Substitutions in a minibinder designed against glutamine synthetase

The target was the catalytic domain of glutamine synthetase from Amanita muscaria.

Target sequence: HRHHTAKVMELAKDEIPWFGIEQEYTLFDADGSPYGWPKGGFPGPQGPYYCGAGTGKVFARDLIEAHYRACLYAGVNISGINAEVMPSQWEFQVGPCEGISMGDHLWMARYLLIRVAEQWGVKVSFHPKPLQGDWNGAGAHTNYSTLAMREPGGMKYIEAAIEKLAKRHDEHIAVYGEDNEMRLTGRHETGHIGTFSSGVANRGASIRVPRHVANKGYGYLEDRRPASNIDPYRVTGIIIETTILDK

Starting binder sequence: SELRLIYSFSFPEGNYSPDLYEKKERKNGRDYDILVIRKKRDGKNYENIISFYKEDGKKKYEFKEYER

This is the structural model for those sequences.
């Protein structure tokens, strides 16, 4: 898919497309239990947003920091890390990356994570619904902008892109990750897989426009439909095809 | 110990193409798993080494950067 997406990005290069991917993932012990959970039990009920109860972040801090530093030294454009709502679920953010480099940076970051985690005997899962039940799933929220979107007056270009994305919802979902229907249920800060929506600061929508972008009138959009197991070349490629190449 | 190439990356901007290697070493009775990142930046070659080891039952690591 890299080869095809490289051609797509070449066709769109004058629009200077930028991407950022918020890669979520879950850590498991060798026996298949979520990393750091009590044996034969589980932590308390999942909170509504960020769990600050001294859980996932504390459980894996050395591993997460080693991964972050490895990415920096490897030249990955890693911009942040944080614990997610579900204990043992983490996130790193890669970007902004222009064009084809988004996929290159994400694949390297994922590979380094797996190799670093092996040092602790920890399994990394990119599955969109790592634990069944009333737990958050794992996405790869994809931030996207063009030069026109990033400049003052860019909101009209963001809105036009959202309209185009709405028309091809099913085509996008088809490449947005295997088993993604287990995650996109309309619950736990997701939209339903069968329904396209958008909104300002709406974490339950398919496309979120950040509050600060709506306030400024320019910036980027966040596609919240991609699952944590996506192929970033396929995802970034289809976004360009839909929004710039009018497929 | 033998340095084994794992992966070569190609980043379009800046002619940056890091290579990843691994090796295992045993020094002074301690086992090390080593990840090596080789890259060129600003016309200079660099080698970054991440050494993983155990100390008092806990996994530890250290980073070293060398200009090659």
């Amino acid at each position: 898919h890299r080869h095809h997406t490289a051609k797509v990005m070449e066709l769109a290069k004058d629009e200077i497309p930028w991407f950022g991917i918020e890669q979520e993932y879950t850590l498991f012990d060798a026996d298949g239990s979520p990393y750091g959970w009590p044996k034969g039990g589980f932590p308390g009920p999942q909170g509504p947003y960020y769990c600050g109860a001294g859980t996932g972040k504390v459980f894996a801090r050395d591993l997460i920091e080693a991964h972050y530093r490895a990415c920096l030294y490897a030249g990955v454009n890693i911009s942040g890390i944080n614990a997610e709502v579900m204990p043992s679920q983490w996130e790193f953010q890669v970007g902004p990356c222009e064009g084809i480099s988004m996929g290159d940076h994400l694949w390297m970051a994922r590979y380094l994570l797996i190799r670093v985690a092996e040092q602790w005997g920890v399994k990394v899962s990119f599955h969109p619904k790592p634990l069944q039940g009333d737990w958050n799933g794992a996405g790869a929220h994809t931030n996207y902008s063009t030069l026109a979107m990033r400049e003052p007056g860019g909101m009209k270009y963001i809105e036009a892109a959202i309209e185009k994305l709405a028309k091809r919802h099913d085509e996008h979902i088809a490449v947005y990750g295997e088993d993604n229907e287990m995650r996109l249920t309309g619950r736990h800060e997701t939209g339903h897989i069968g329904t396209f929506s958008s909104g300002v600061a709406n974490r339950g929508a398919s496309i979120r426009v950040p509050r600060h972008v709506a306030n400024k009138g320019y910036g980027y959009l966040e596609d919240r439909r991609p699952a944590s197991n996506i192929d970033p070349y396929r995802v970034t490629g289809i976004i360009i095809e839909t929004t710039i190449l009018d497929k | 110990s033998e340095l084994r190439l794992i992966y070569s990356f190609s980043f379009p901007e800046g002619n940056y193409s890091p290579d990843l290697y691994e090796k295992k070493e045993r020094k002074n009775g301690r086992d090390y798993d080593i990840l090596v990142i080789r890259k060129k930046r600003d016309g200079k070659n660099y080698e970054n080494i991440i050494s993983f080891y155990k100390e008092d039952g806990k996994k530890k690591y250290e980073f070293k950067e060398y200009e090659r």

All structures and binding outcomes described here were computed, not measured.

The first variant changed binder Tyr16 to Ser in strand 2 and Asn48 to Glu in strand 4. The starting design could not be placed reliably on the target, so neither residue had assignable contacts. Predicted binding was essentially unchanged. The placement stayed uncertain, and the starting design remained the running best.

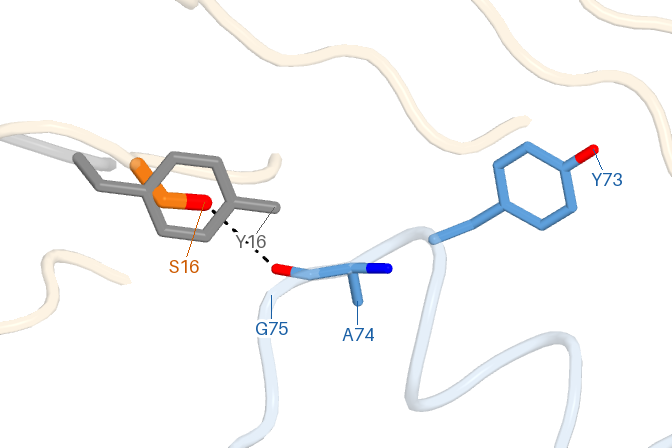
Binder Tyr16 to Ser near target Tyr73, Ala74 and Gly75, with the old side chain in gray, the new one in orange and target residues in blue. Dashes in these pictures mark polar contacts in a single prediction; the text counts only contacts that most of the models share.

In strand 5, binder Tyr61, whose partners were likewise unknown, was changed to Trp. Predicted affinity was lower. With neither design reliably placed, the contacts offered no explanation.

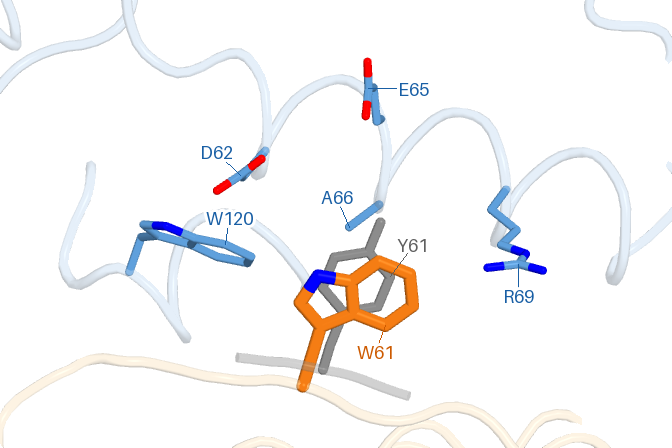
Binder Tyr61 to Trp, with target Asp62, Glu65, Ala66, Arg69 and Trp120.

The next variant combined binder Phe9 to Tyr, Pro18 to Met and Lys59 to Ser, in strands 1, 2 and 5, again without known starting contacts. Predicted affinity stayed about the same. No dependable binding mode emerged, and the substitutions were dropped.

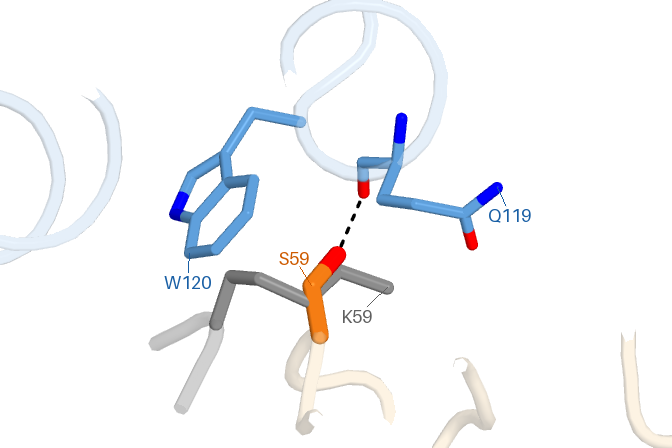
Binder Lys59 to Ser beside target Gln119 and Trp120.

Binder Phe52 to Gln replaced a strand 4 aromatic ring, whose contacts were also undefined, with a polar amide. This left predicted binding about where it was. The complex was still too uncertain to interpret, and the starting design was retained.

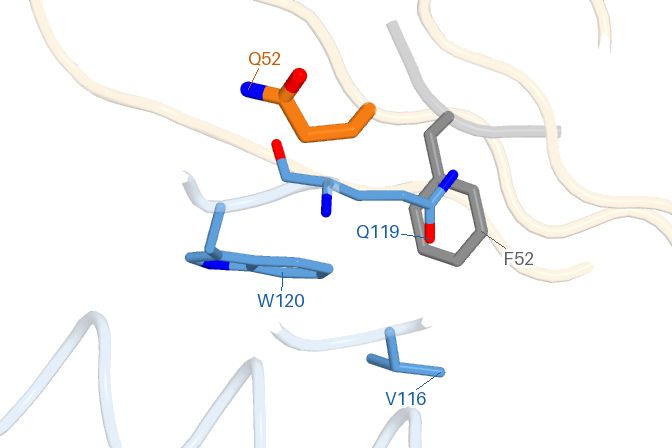
Binder Phe52 to Gln near target Val116, Gln119 and Trp120.

Binder Gly14, a loop residue with no assignable partner, was then changed to Glu. The substitution was expected to enhance affinity, and the variant became the running best. The binder now had a defined position, with Glu14 hydrogen bonded to target Ser101 and His105. A carboxylate can accept hydrogen bonds that glycine has no side chain to make, which probably helped anchor the loop to this target helix.

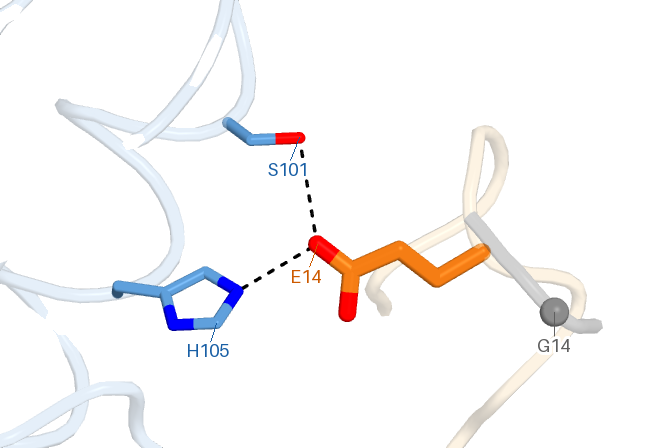
Binder Gly14 to Glu, with target Ser101 and His105.

On this background, binder Phe11 to His in strand 1 was paired with Lys39 to Phe in strand 3. Phe11 had rested against target Asp104, His105 and Met108, while Lys39 had hydrogen bonded to the backbone of target Tyr73. Predicted binding showed no clear change, and the pair was not kept. The binder shifted, leaving His11 grazing target Arg2 and Phe39 lying against target Tyr73, Ala74 and Gly75. New interactions, including a salt bridge from binder Glu14 to target Arg2, may have offset those lost.

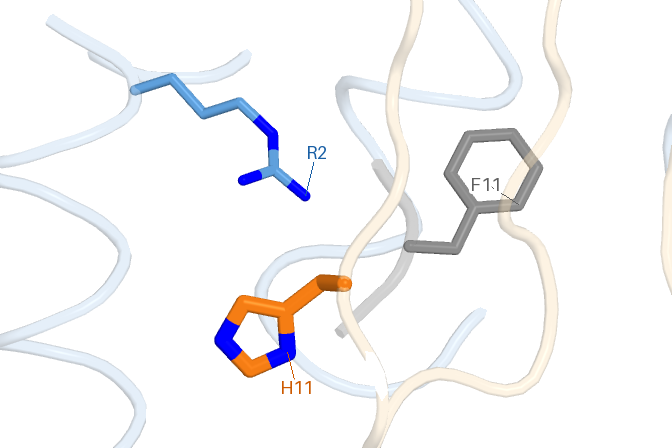
Binder Phe11 to His near target Arg2, with the previous binder superimposed on the new placement.

Another variant changed binder Asn48 to Ala and Lys59 to Gln. Asn48 had touched target Tyr73, and Lys59 had lain against target Trp120 while hydrogen bonding to the backbone of target Gln119. Predicted affinity was much higher, and both substitutions joined Glu14 in the running best. Ala48 kept its contact with target Tyr73 and added a hydrogen bond to it through the binder backbone. Gln59 preserved the lysine's interactions and also packed against target Gln119. Elsewhere, binder Leu35, Ile37 and Lys39 gained packing with target Arg115, Ala70 and Tyr73, respectively. A smaller side chain at 48 and a neutral one at 59 may have let the sheet seat more closely, although their contributions were not separated.

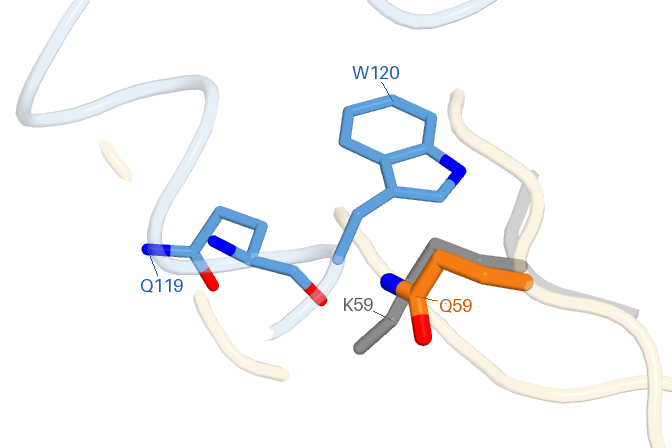
Binder Lys59 to Gln beside target Gln119 and Trp120.

Binder Phe9 to Glu and Phe11 to His were next made together in strand 1. Phe9 had contacted target Met108 and Tyr111, and Phe11 had covered target Asp104, His105 and Met108. Predicted binding was sharply reduced. Glu9 found no lasting partner, while His11 hydrogen bonded to target Arg2 and touched target Asp104. The likely cost was the loss of both phenyl rings around target Met108, whose nonpolar side chain is a poor partner for polar groups.

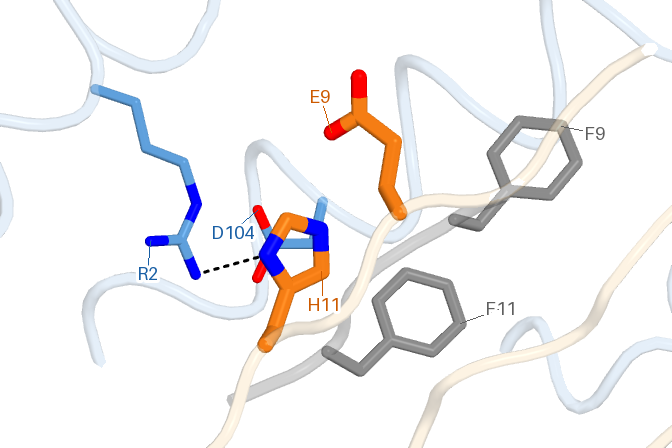
Binder Phe9 to Glu and Phe11 to His, with target Arg2 and Asp104 and the previous binder overlaid on the new placement.

Binder Ile49, a strand 4 residue without persistent target contact, was changed to Thr. Predicted affinity was effectively the same, and the running best stood. Thr49 did not engage the target either, which probably explained the tolerance.

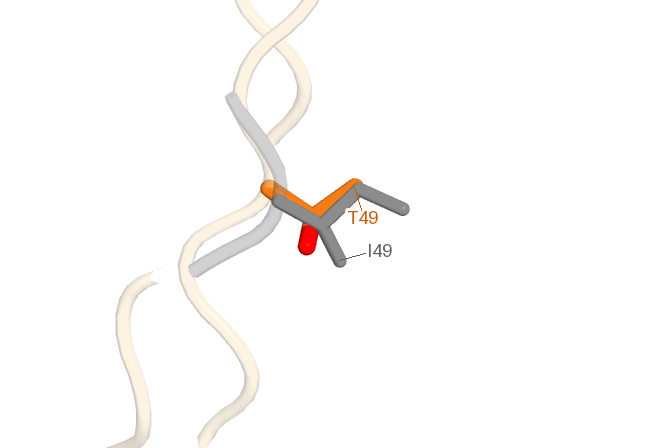
Binder Ile49 to Thr, with no target residue near enough to be shown.

Binder Phe11 to His and Lys39 to Phe were then revisited with Ala48 and Gln59 present. Phe11 had still contacted target Asp104, His105 and Met108, and Lys39 had both packed against and hydrogen bonded to target Tyr73. The pair was expected to reduce affinity greatly. The binder moved, His11 hydrogen bonded to target Arg2, and Phe39 met target Tyr73 and Ala74 without a hydrogen bond. Binder Phe9 also lost target Met108 and Tyr111. Since the same pair had been neutral earlier, the improved interface may have had more to lose from a shift.

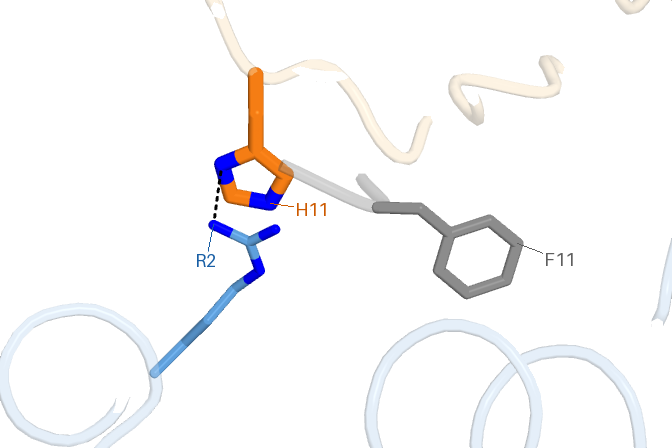
Binder Phe11 to His beside target Arg2, with the running best superimposed on the variant's placement.

The following variant changed binder Ser10 to Arg in strand 1 and Glu13 to Tyr in the adjoining loop. Ser10 had only brushed target Asp104, and Glu13 had leaned on target Ile100. The result was lower predicted affinity. Arg10 remained marginal, while Tyr13 kept the Ile100 contact and hydrogen bonded to target Glu98. In strand 5, however, binder Gln59 and Tyr61 lost their hydrogen bonds to target Gln119 and Glu65, respectively. These distant losses may have outweighed the local gain.

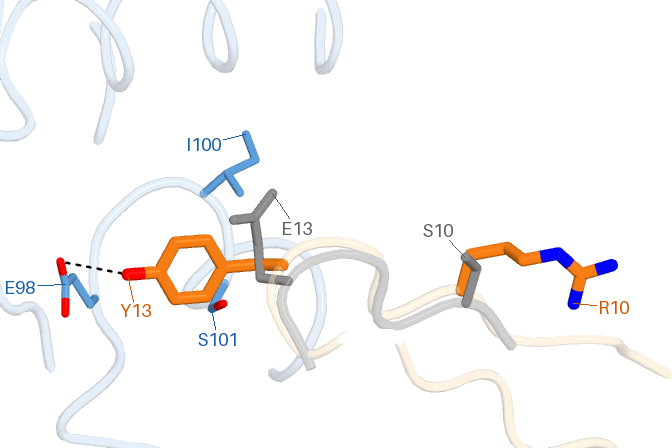
Binder Ser10 to Arg and Glu13 to Tyr, with target Glu98, Ile100 and Ser101.

Binder Leu20, which reached from strand 2 to target Tyr111 and Leu112, was changed to Val. Predicted binding was reduced. Val20 retained only the Tyr111 contact, suggesting that a side chain one carbon shorter could not fill this hydrophobic patch.

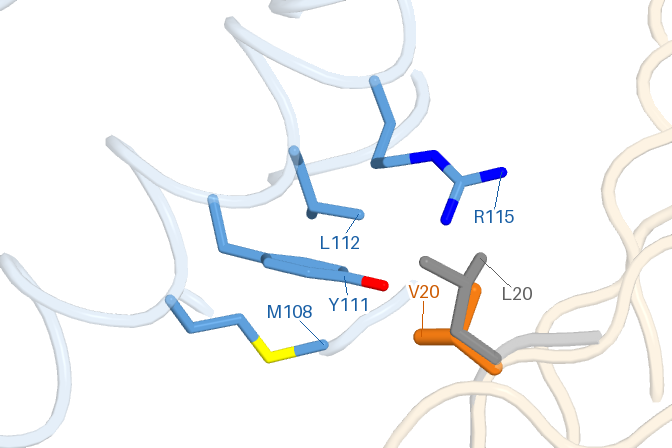
Binder Leu20 to Val among target Met108, Tyr111, Leu112 and Arg115.

Binder Phe11 to Lys was tested alone, replacing the ring that lay over target Asp104, His105 and Met108. Predicted affinity was far lower. Lys11 held no stable contact, even with the acidic Asp104, and binder Phe9 lost target Tyr111. The site therefore appeared to favor a broad nonpolar surface over a flexible, positively charged chain.

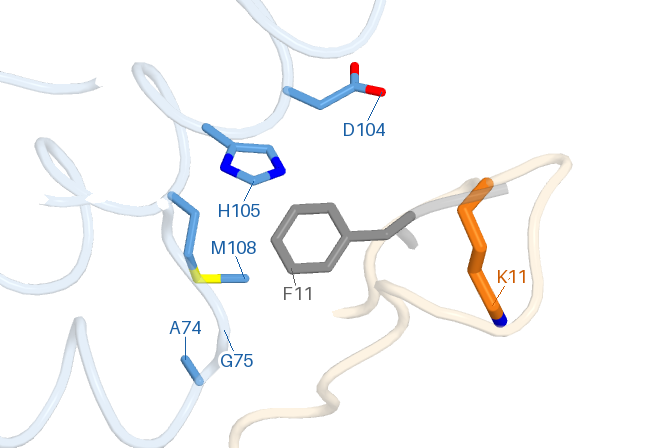
Binder Phe11 to Lys, with target Ala74, Gly75, Asp104, His105 and Met108.

A further variant combined binder Glu14 to Gly, Lys39 to Phe and Ala48 to Asn. Glu14 had hydrogen bonded to target His105, and the other two had each touched and hydrogen bonded to target Tyr73. Together they were expected to reduce affinity substantially. Gly14 made no lasting contact and Phe39 scarcely reached target Tyr73, although Asn48 packed against that residue and hydrogen bonded to its backbone. Loss of the polar anchors at 14 and 39 was a plausible cause.

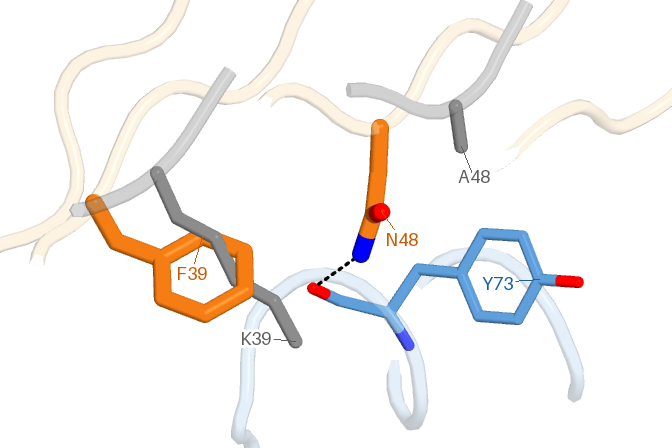
Binder Ala48 to Asn and Lys39 to Phe around target Tyr73.

Binder Glu14 to Gly and Lys39 to Phe were also made with Ala48 left in place, starting from the same hydrogen bonds to target His105 and Tyr73. Predicted binding was again greatly reduced. Phe39 rested against target Tyr73, but both hydrogen bonds were gone. Reverting position 48 was thus not required for a large loss, though the shares of the other two substitutions remained unresolved.

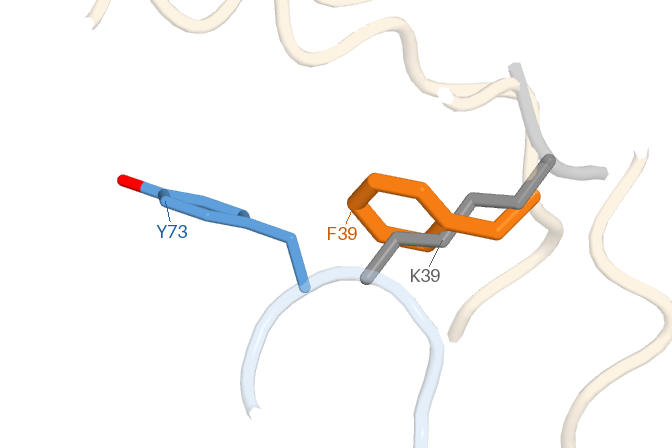
Binder Lys39 to Phe beside target Tyr73.

Binder Tyr7 to His, Pro18 to Val and Ile49 to Thr were then combined. Tyr7, in strand 1, had contacted target Trp107 and Tyr111, Pro18 had touched target Met108, and Ile49 had no regular partner. Predicted binding was improved, and the variant became the running best. His7 kept only target Tyr111, Val18 stayed against target Met108, and Thr49 remained unengaged. Binder Glu13 gained a salt bridge to target Arg2, but other contacts were lost and some like charges drew closer, so the contacts did not clearly explain the gain. Valine suits a strand better than proline and may have steadied the sheet. Ile49 to Thr had been neutral alone, which pointed toward the other two substitutions without distinguishing them.

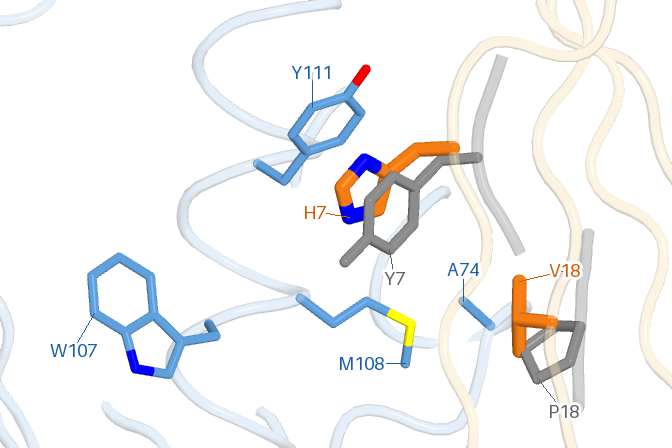
Binder Tyr7 to His and Pro18 to Val, with target Ala74, Trp107, Met108 and Tyr111.

This variant was the best overall, with a confidently modelled interface and much higher predicted affinity than the starting design. It carried Tyr7 to His, Gly14 to Glu, Pro18 to Val, Asn48 to Ala, Ile49 to Thr and Lys59 to Gln.

Final binder sequence: SELRLIHSFSFPEENYSVDLYEKKERKNGRDYDILVIRKKRDGKNYEATISFYKEDGKQKYEFKEYER

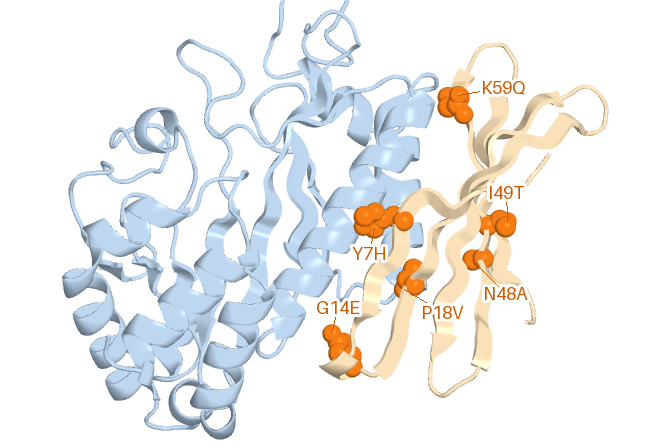
The final complex, with the target in pale blue, the binder in pale orange and side chains that differ from the start as orange spheres.

Taken together, the predictions favored a sheet presenting nonpolar side chains to the target's helices. Binder Phe9, Phe11, Val18 and Leu20 covered the patch formed by target Met108, Tyr111 and Leu112, and single substitutions supported a phenyl ring at 11 and the reach of leucine at 20. Around target Tyr73, the preferred design placed a small Ala48 and a hydrogen-bonding Lys39, along with Ile37 and Phe63. Near target Gln119 and Trp120, it used a neutral Gln59 with the aromatic Phe52 and Tyr61. The preferences at binder positions 7, 9, 18, 39, 48 and 59 rested only on combined substitutions, whereas Glu14, a hydrogen bond acceptor for target Ser101 and His105, improved predicted binding on its own.

The predictions disfavored lysine at binder position 11, a shorter side chain at 20 and, in the starting design, tryptophan at 61. Once Ala48 and Gln59 were in place, they also disfavored Arg10 with Tyr13, and every combination that put polar residues at 9 or 11, glycine at 14 or phenylalanine at 39.